# Substitutions in a minibinder against a HicB-like antitoxin

The target is a bacterial protein containing a HicB-like antitoxin domain.

Target sequence: MDYIAVIHKDADSDWGVSFPDFPGCVTAGETLEEARRMAAEALALHVRGLAEEGLSPPRPMTLDAVARHPDFADGVAVLVSLPEARPKNVRVNVMLPQADLEAIDARAREQGVSRSSFLLRAARAALTGPGAGCGAWSDRA

Starting minibinder sequence: NYISEVILRMLLRAFKEFLKEHKKEIPLKTAKDIAKLMMKDLKPYLSPEEYKKYEKEFEEIVKEVYQ

Folding the sequences together gives this model.
């Protein structure tokens, strides 16, 4: 899905990029190429932040709507693709015994990873390891 | 035309993550310019009180990341 980015530059500033569909989603760069590259990264982070709060991105504005908007009419409009292949993180709540959670966190710190990364890796190993289809982890009851 | 507190807190969090991830590529001056652009982009959606509060918070994030 593509969103319109508006590129602008004042004489004394870096190259700036803003997204009309996402107030506050901006970046800048010393060169046009850098600003464009950073715009894709900024968009991806912004959309991930919305998803973490349980929010969906808006439907993209049309080029006509952007071109008529007084705040964006003086800039150069380009399309920026939201990375489609990137998996979305979903926030979930789980209940774990306190002692087990403390052990999980201790091991995650030893390995230099987050609680979430540690849990995901362990779950992936259980899903794909030997006997995965017959394992106790597939029992929901 | 207002922006929820949830979105504003998310923007602060995303900005900090963005700067931390790209600190080697983004000079301090550019990080300050991004913060200024964010505030300019948000201004129509903020009360004067909110503007002053968040302007300070974005500035503190730049100081924290680039200390």

All structures and scored binding changes here are computed predictions, not laboratory measurements.

## Asp33→Glu

The substitution Asp33→Glu, in the binder's second helix, is predicted to impair binding severely. Asp33 lies close to the like charge of target Asp14. The longer glutamate reaches target Ser13 and Asp14 and hydrogen-bonds to the latter's backbone, but the two acids remain neighbours. Meanwhile, the binder's first helix loses contacts with target Glu41, Glu53 and Leu55, which may outweigh the local gain. The starting design remains the parent.

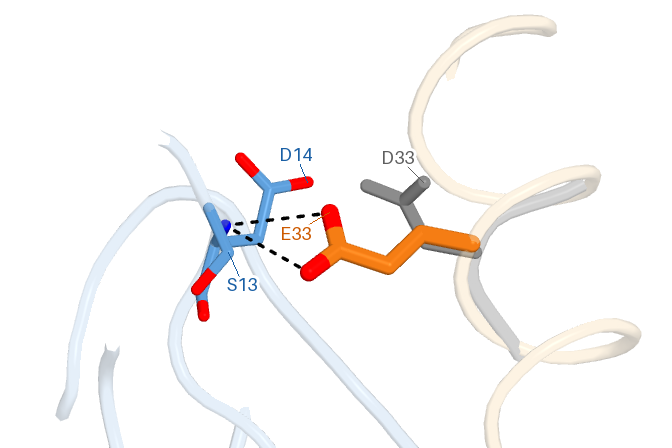
Asp33→Glu beside target Ser13 and Asp14, with the old side chain in gray, the new one in orange and target residues in blue. Throughout, dashed lines are the polar contacts of just the one model drawn; a bond that most other predictions lack is treated as absent in the text.

## Val6→Tyr

Predicted affinity falls sharply with Val6→Tyr, in the first helix. The parent's valine rests against target Glu53, whereas the variant cannot be placed on the target with confidence. The aromatic ring may be too bulky for this site, although there are no reliable contacts to confirm it.

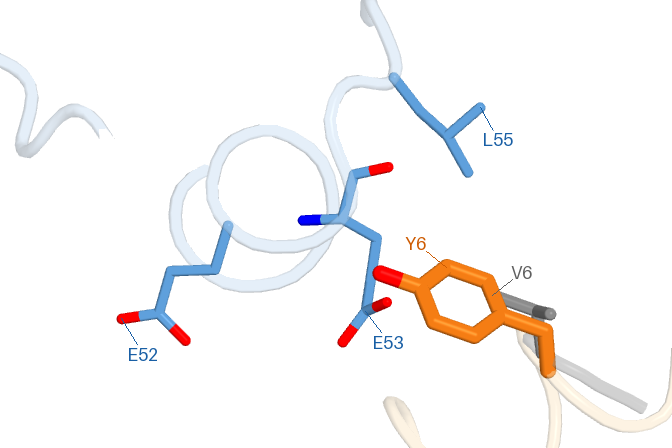
Val6→Tyr, overlaid on the parent's pose, near target Glu52, Glu53 and Leu55.

## Val6→Lys

At the same position, Val6→Lys is far inferior to the parent by the score. Lysine could in principle turn valine's contact with target Glu53 into a salt bridge, yet no dependable binding mode emerges. Together with the tyrosine result, this suggests a preference for a compact side chain, and Val6 stays.

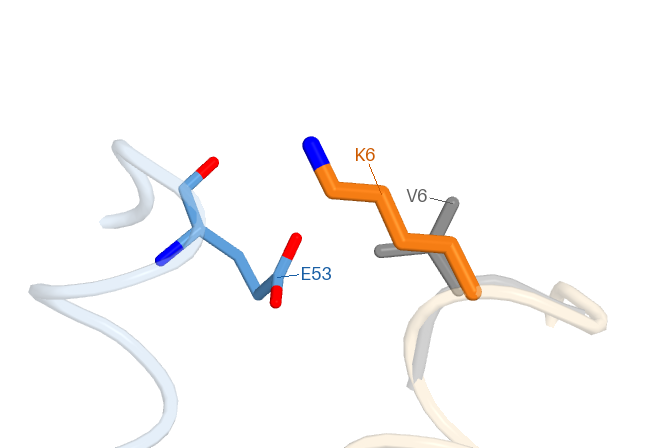
Val6→Lys, superimposed on the parent's pose, beside target Glu53.

## Glu17→Lys

The charge reversal Glu17→Lys, in the first helix, is expected to hurt binding badly. In the parent, Glu17 lies against target Leu45 and forms a salt bridge with target Arg48. Lysine would replace that attraction with repulsion, a plausible cause, though the variant's placement is too uncertain to show it.

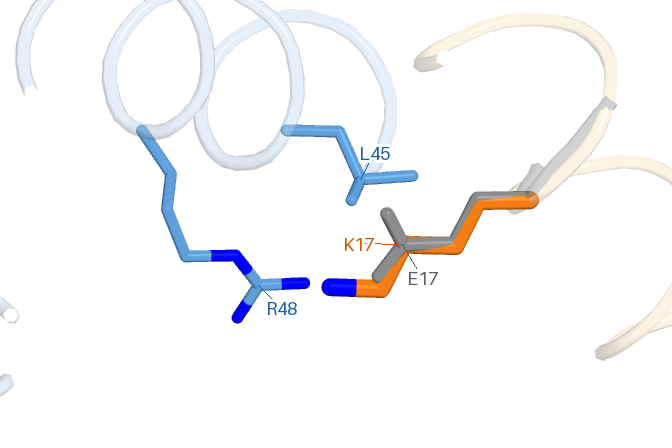
Glu17→Lys, laid onto the parent's pose, with target Leu45 and Arg48.

## Pro27→Ile

In the loop between the binder's first two helices, Pro27→Ile brings a large fall in predicted affinity. Proline only grazes target Glu30, and the variant gives no trustworthy complex, so contacts do not explain the result. Proline's restricted backbone may help to set the turn between the helices.

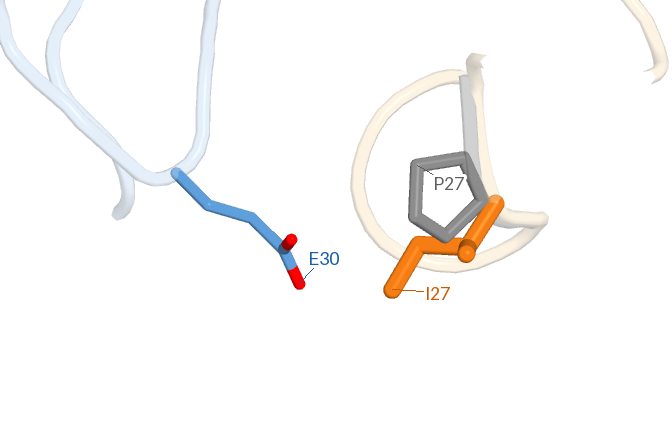
Pro27→Ile, overlaid on the parent's pose, near target Glu30.

## Met10→Gly

Met10→Gly, in the first helix, is predicted to impair binding greatly. Methionine spans target His46, Gly49, Leu50 and Glu53, and without it the binder has no well-defined position on the target. Glycine removes the side chain and tends to destabilize helices, and either effect could contribute. The parent is still the starting design.

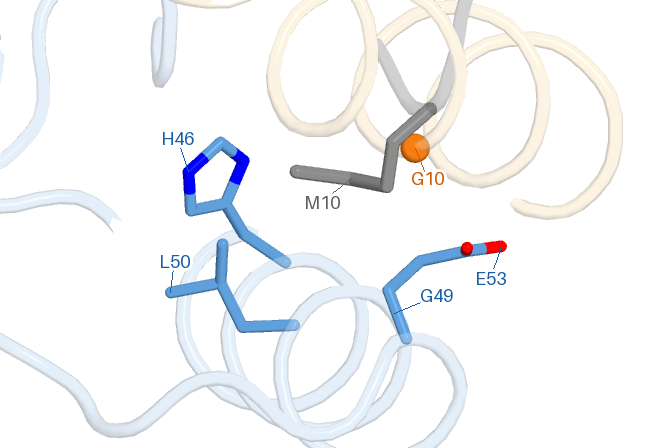
Met10→Gly with target His46, Gly49, Leu50 and Glu53.

## Met10→Asn

With Met10→Asn, predicted affinity rises. Asparagine gives up methionine's reach to target Leu50 and Glu53, but stays against His46 and Gly49 and hydrogen-bonds to both the backbone and the side chain of His46. These directional bonds probably more than repay the lost packing, which glycine has no side chain to do.

Elsewhere, binder Leu11 gains contact with target Cys25, binder Ala14 meets target His46, and binder His22 trades packing for a hydrogen bond with target Glu41. Binder Ile7 and Phe18 lose some packing. This variant becomes the parent.

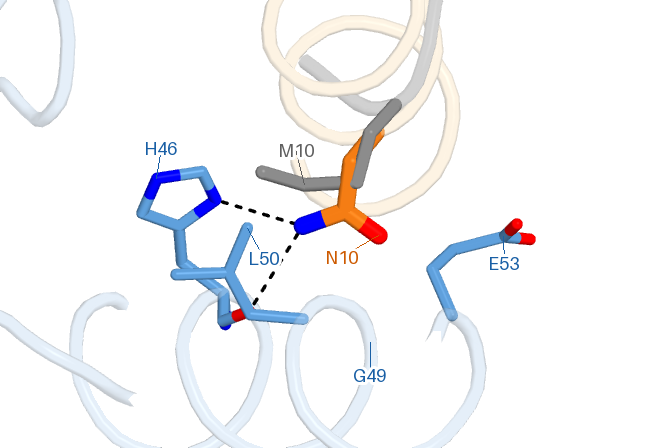
Met10→Asn among target His46, Gly49, Leu50 and Glu53.

## Met38→Ala

Met38→Ala, in the binder's second helix, is superior to the new parent by the score. The methionine sits against target Gly24 and Val26, which alanine scarcely reaches. Its neighbours gain, however: binder Ile34 now meets target Val26, and binder Leu37 meets target His8 and Gly16. Removing bulk may let the helix settle better against the target's strands. Ala38 is carried forward with Asn10.

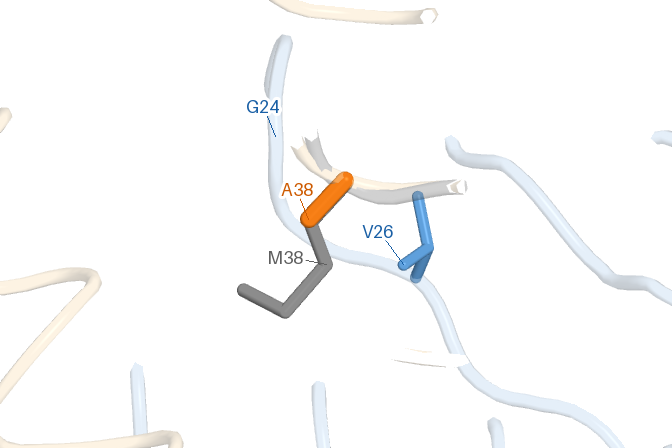
Met38→Ala near target Gly24 and Val26, with the previous binder laid onto the new pose.

## Leu42→Met

Predicted affinity is essentially unchanged by Leu42→Met, further along the second helix. Leucine touches both Pro23 and Gly24 in a target loop, while methionine touches only Gly24. Binder Ile3 also loses contact with target Pro23, and binder Phe18 gains one with target Thr27. A flexible hydrophobic residue of similar size seems acceptable but offers no advantage, so the parent keeps Leu42.

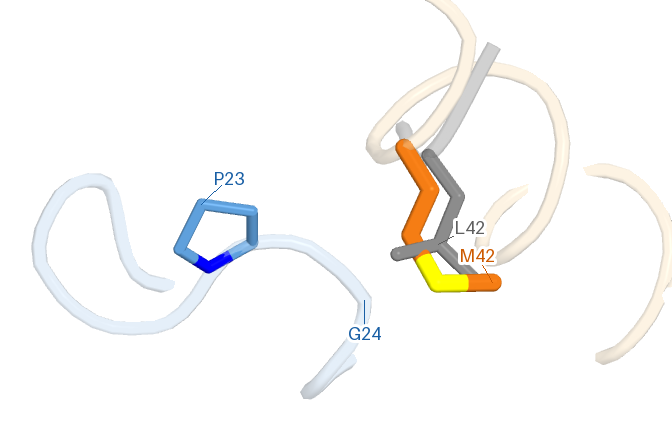
Leu42→Met beside target Pro23 and Gly24.

## Asn10→Tyr

Asn10→Tyr is expected to hurt binding. Tyrosine retains a hydrogen bond to the backbone of target His46 and extends to Leu50 and Glu53, much as methionine does, but lacks asparagine's bond to the His46 side chain. Binder Val6, Leu11 and Ala14 also lose some packing. Across the residues tried here, a close polar fit to His46 appears to matter more than broad coverage, and Asn10 is retained.

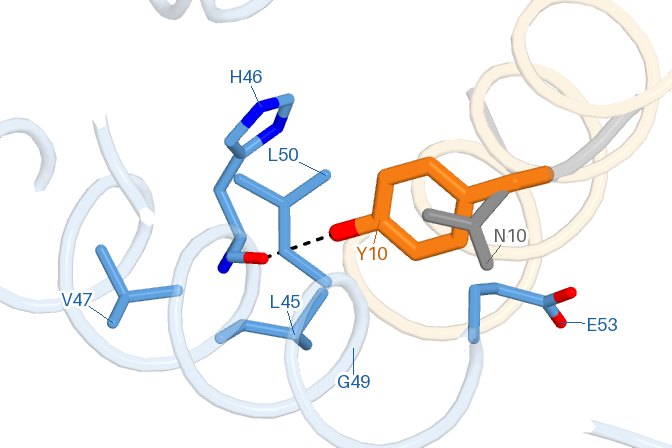
Asn10→Tyr with target residues including His46, Gly49, Leu50 and Glu53, the parent being laid onto the variant's pose.

## Leu11→Tyr

The adjacent substitution Leu11→Tyr is markedly inferior by the score. Leucine fits among target Gly24, Cys25 and His46. Tyrosine adds a hydrogen bond to the backbone of target Pro23 but leaves Cys25, and binder Asn10 loses its packing and side-chain hydrogen bond with target His46. The larger ring seems to gain its own bond at the expense of a more valuable one next door.

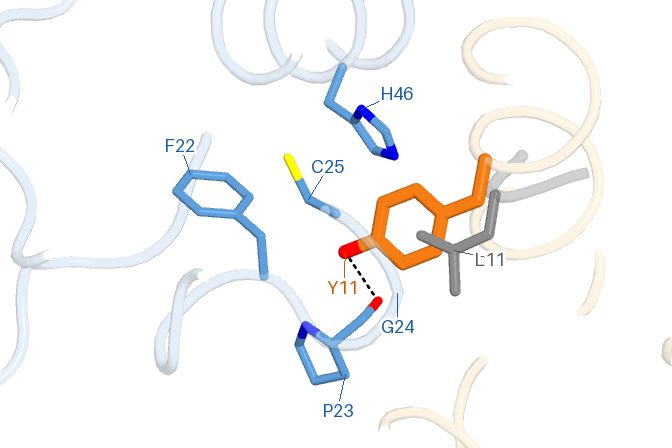
Leu11→Tyr with target Phe22, Pro23, Gly24, Cys25 and His46.

## Leu42→Tyr

Predicted affinity falls steeply with Leu42→Tyr. Tyrosine contacts target Pro23 and Gly24 just as leucine does, so its immediate partners do not account for the change. The losses lie elsewhere: binder Ile3, Ala14 and Leu37 part from target Pro23, His46 and Gly16, respectively. Since methionine is tolerated, the rigid ring or its polar hydroxyl may disturb the seating of both helices. Leu42 stays.

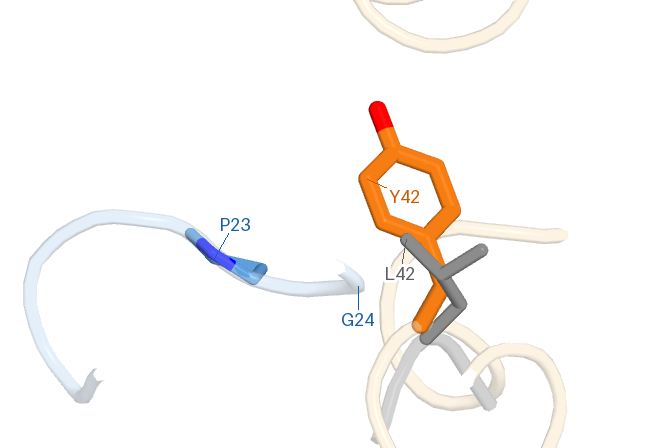
Leu42→Tyr next to target Pro23 and Gly24.

## Phe18→His

Phe18→His, in the first helix, is predicted to improve binding. Phenylalanine lies against Met38, Ala42 and Leu45 on the target's helix. Histidine preserves those contacts and adds packing and a hydrogen bond with Thr27 on a target strand. A flat ring with polar nitrogens seems well suited to a hydrophobic patch bordered by a hydroxyl group.

The gain comes although binder Arg13 loses its salt bridge with target Glu53 and binder Thr30 leaves target Ala28. Binder Asp33 is also no longer close to target Asp14, which may ease repulsion. His18 joins Asn10 and Ala38 in the parent.

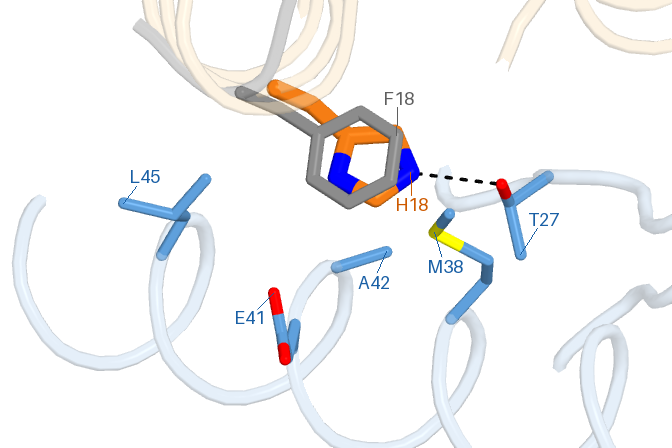
Phe18→His with target Thr27, Met38, Glu41, Ala42 and Leu45.

## Ala14→Val

Ala14→Val, one helical turn from binder His18, is about level with the parent by the score. Both side chains touch target Leu45 and His46. Binder Lys29 gains a hydrogen bond to the backbone of target Asp12, while binder His18 loses contact with target Leu45 and binder Glu25 loses its salt bridge with target Arg37. These changes may offset one another, and Ala14 is kept.

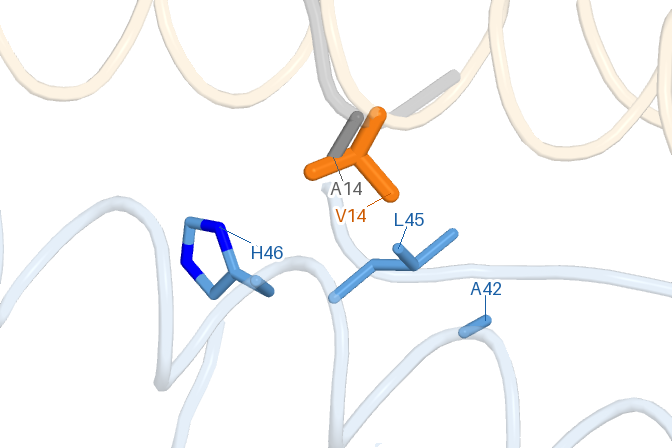
Ala14→Val near target Ala42, Leu45 and His46.

## Glu17→Asp

Shortening the acid through Glu17→Asp is expected neither to help nor to hurt appreciably. In the current parent, Glu17 rests on target Leu45 but no longer has the starting design's salt bridge with Arg48. Aspartate keeps the Leu45 contact, so the extra length appears dispensable. The parent is unchanged.

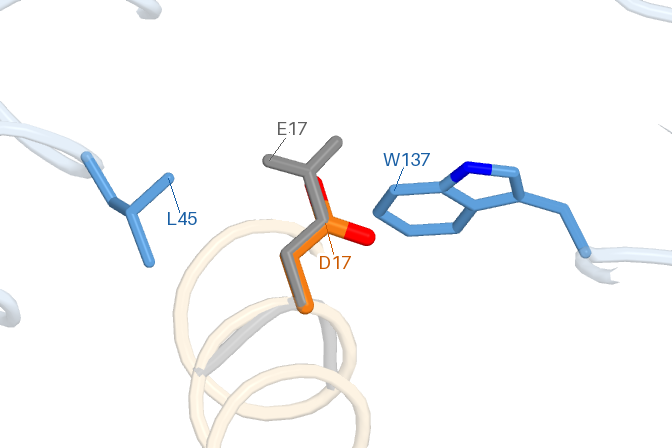
Glu17→Asp with target Leu45 and Trp137, the parent being overlaid on the variant's pose.

## Glu17→Val

Glu17→Val removes the charge and leaves predicted affinity about where it is. Valine, like glutamate, contacts target Leu45, suggesting that this parent does not need an acid here. Lysine's poor result may reflect its positive charge, or the fact that it is tested in the starting design, where the salt bridge is present. Glu17 is retained.

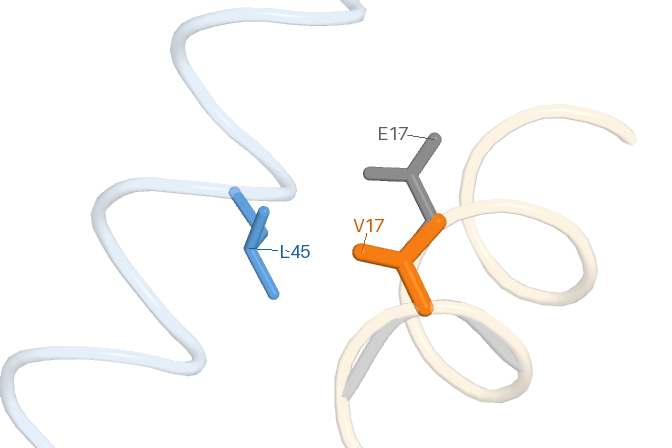
Glu17→Val beside target Leu45, with the parent laid onto the variant's pose.

## Ile7→Asp

Ile7→Asp, in the first helix, is predicted to impair binding. Isoleucine only brushes target His46, Leu50 and Leu55, and aspartate remains in marginal contact with the two leucines. Binder Asn10, however, loses its packing and side-chain hydrogen bond with target His46. That loss, along with a charge placed near hydrophobic residues, may outweigh gains such as the restored salt bridge between binder Arg13 and target Glu53. The substitution is not adopted.

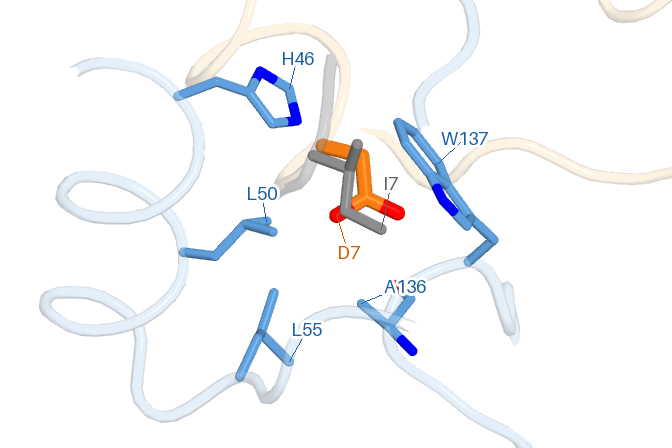
Ile7→Asp with target His46, Leu50, Leu55, Ala136 and Trp137.

## The resulting design and the target's preferences

The best design combines Met10→Asn, Phe18→His and Met38→Ala. It is far superior to the starting design by the score, and its interface is predicted with confidence.

Final sequence: NYISEVILRNLLRAFKEHLKEHKKEIPLKTAKDIAKLAMKDLKPYLSPEEYKKYEKEFEEIVKEVYQ

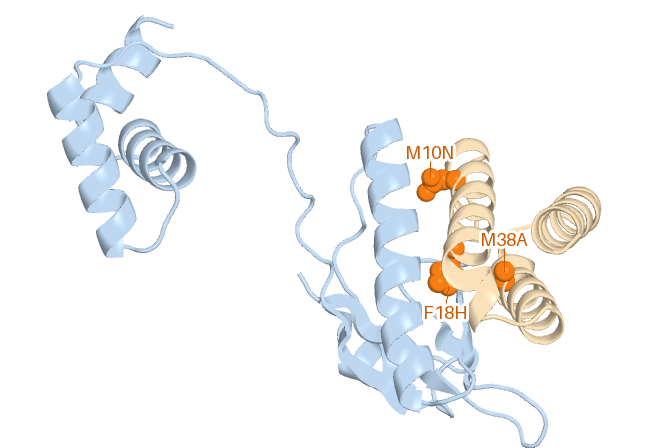
The whole final complex, with the target in pale blue, the binder in pale orange and the side chains that differ from the start as orange spheres.

On the binder's first helix, the predictions favor side chains that both pack and form hydrogen bonds: asparagine at position 10 for target His46, and histidine at position 18 for target Thr27 and the adjoining hydrophobic patch. The variants seen to lose the bond between position 10 and the His46 side chain are all inferior by the score. Around these anchors, aliphatic residues are favored at binder positions 6, 7 and 11. Position 14 accepts alanine or valine, and position 17 accepts glutamate, aspartate or valine against target Leu45. Binder His22 and Glu25 add modelled polar links to target Glu41 and Arg37, although no variant changes either.

On the second helix, the predictions favor a small residue at position 38 and leucine or methionine at position 42. Binder Ile34 and Leu37 cover the target's strands around Val26, and binder Tyr45 rests on target Pro23. Binder Thr30 and Asp41 hydrogen-bond to target Asp14 and the Gly24 backbone, respectively. These supporting roles are inferred from the modelled structure alone.

The predictions disfavor tyrosine at binder positions 6, 10, 11 and 42, glycine at 10 and aspartate at 7. As tested in the starting design, they also argue against lysine at 6 or 17, glutamate at 33 beside target Asp14, and isoleucine in place of the binder's loop residue Pro27.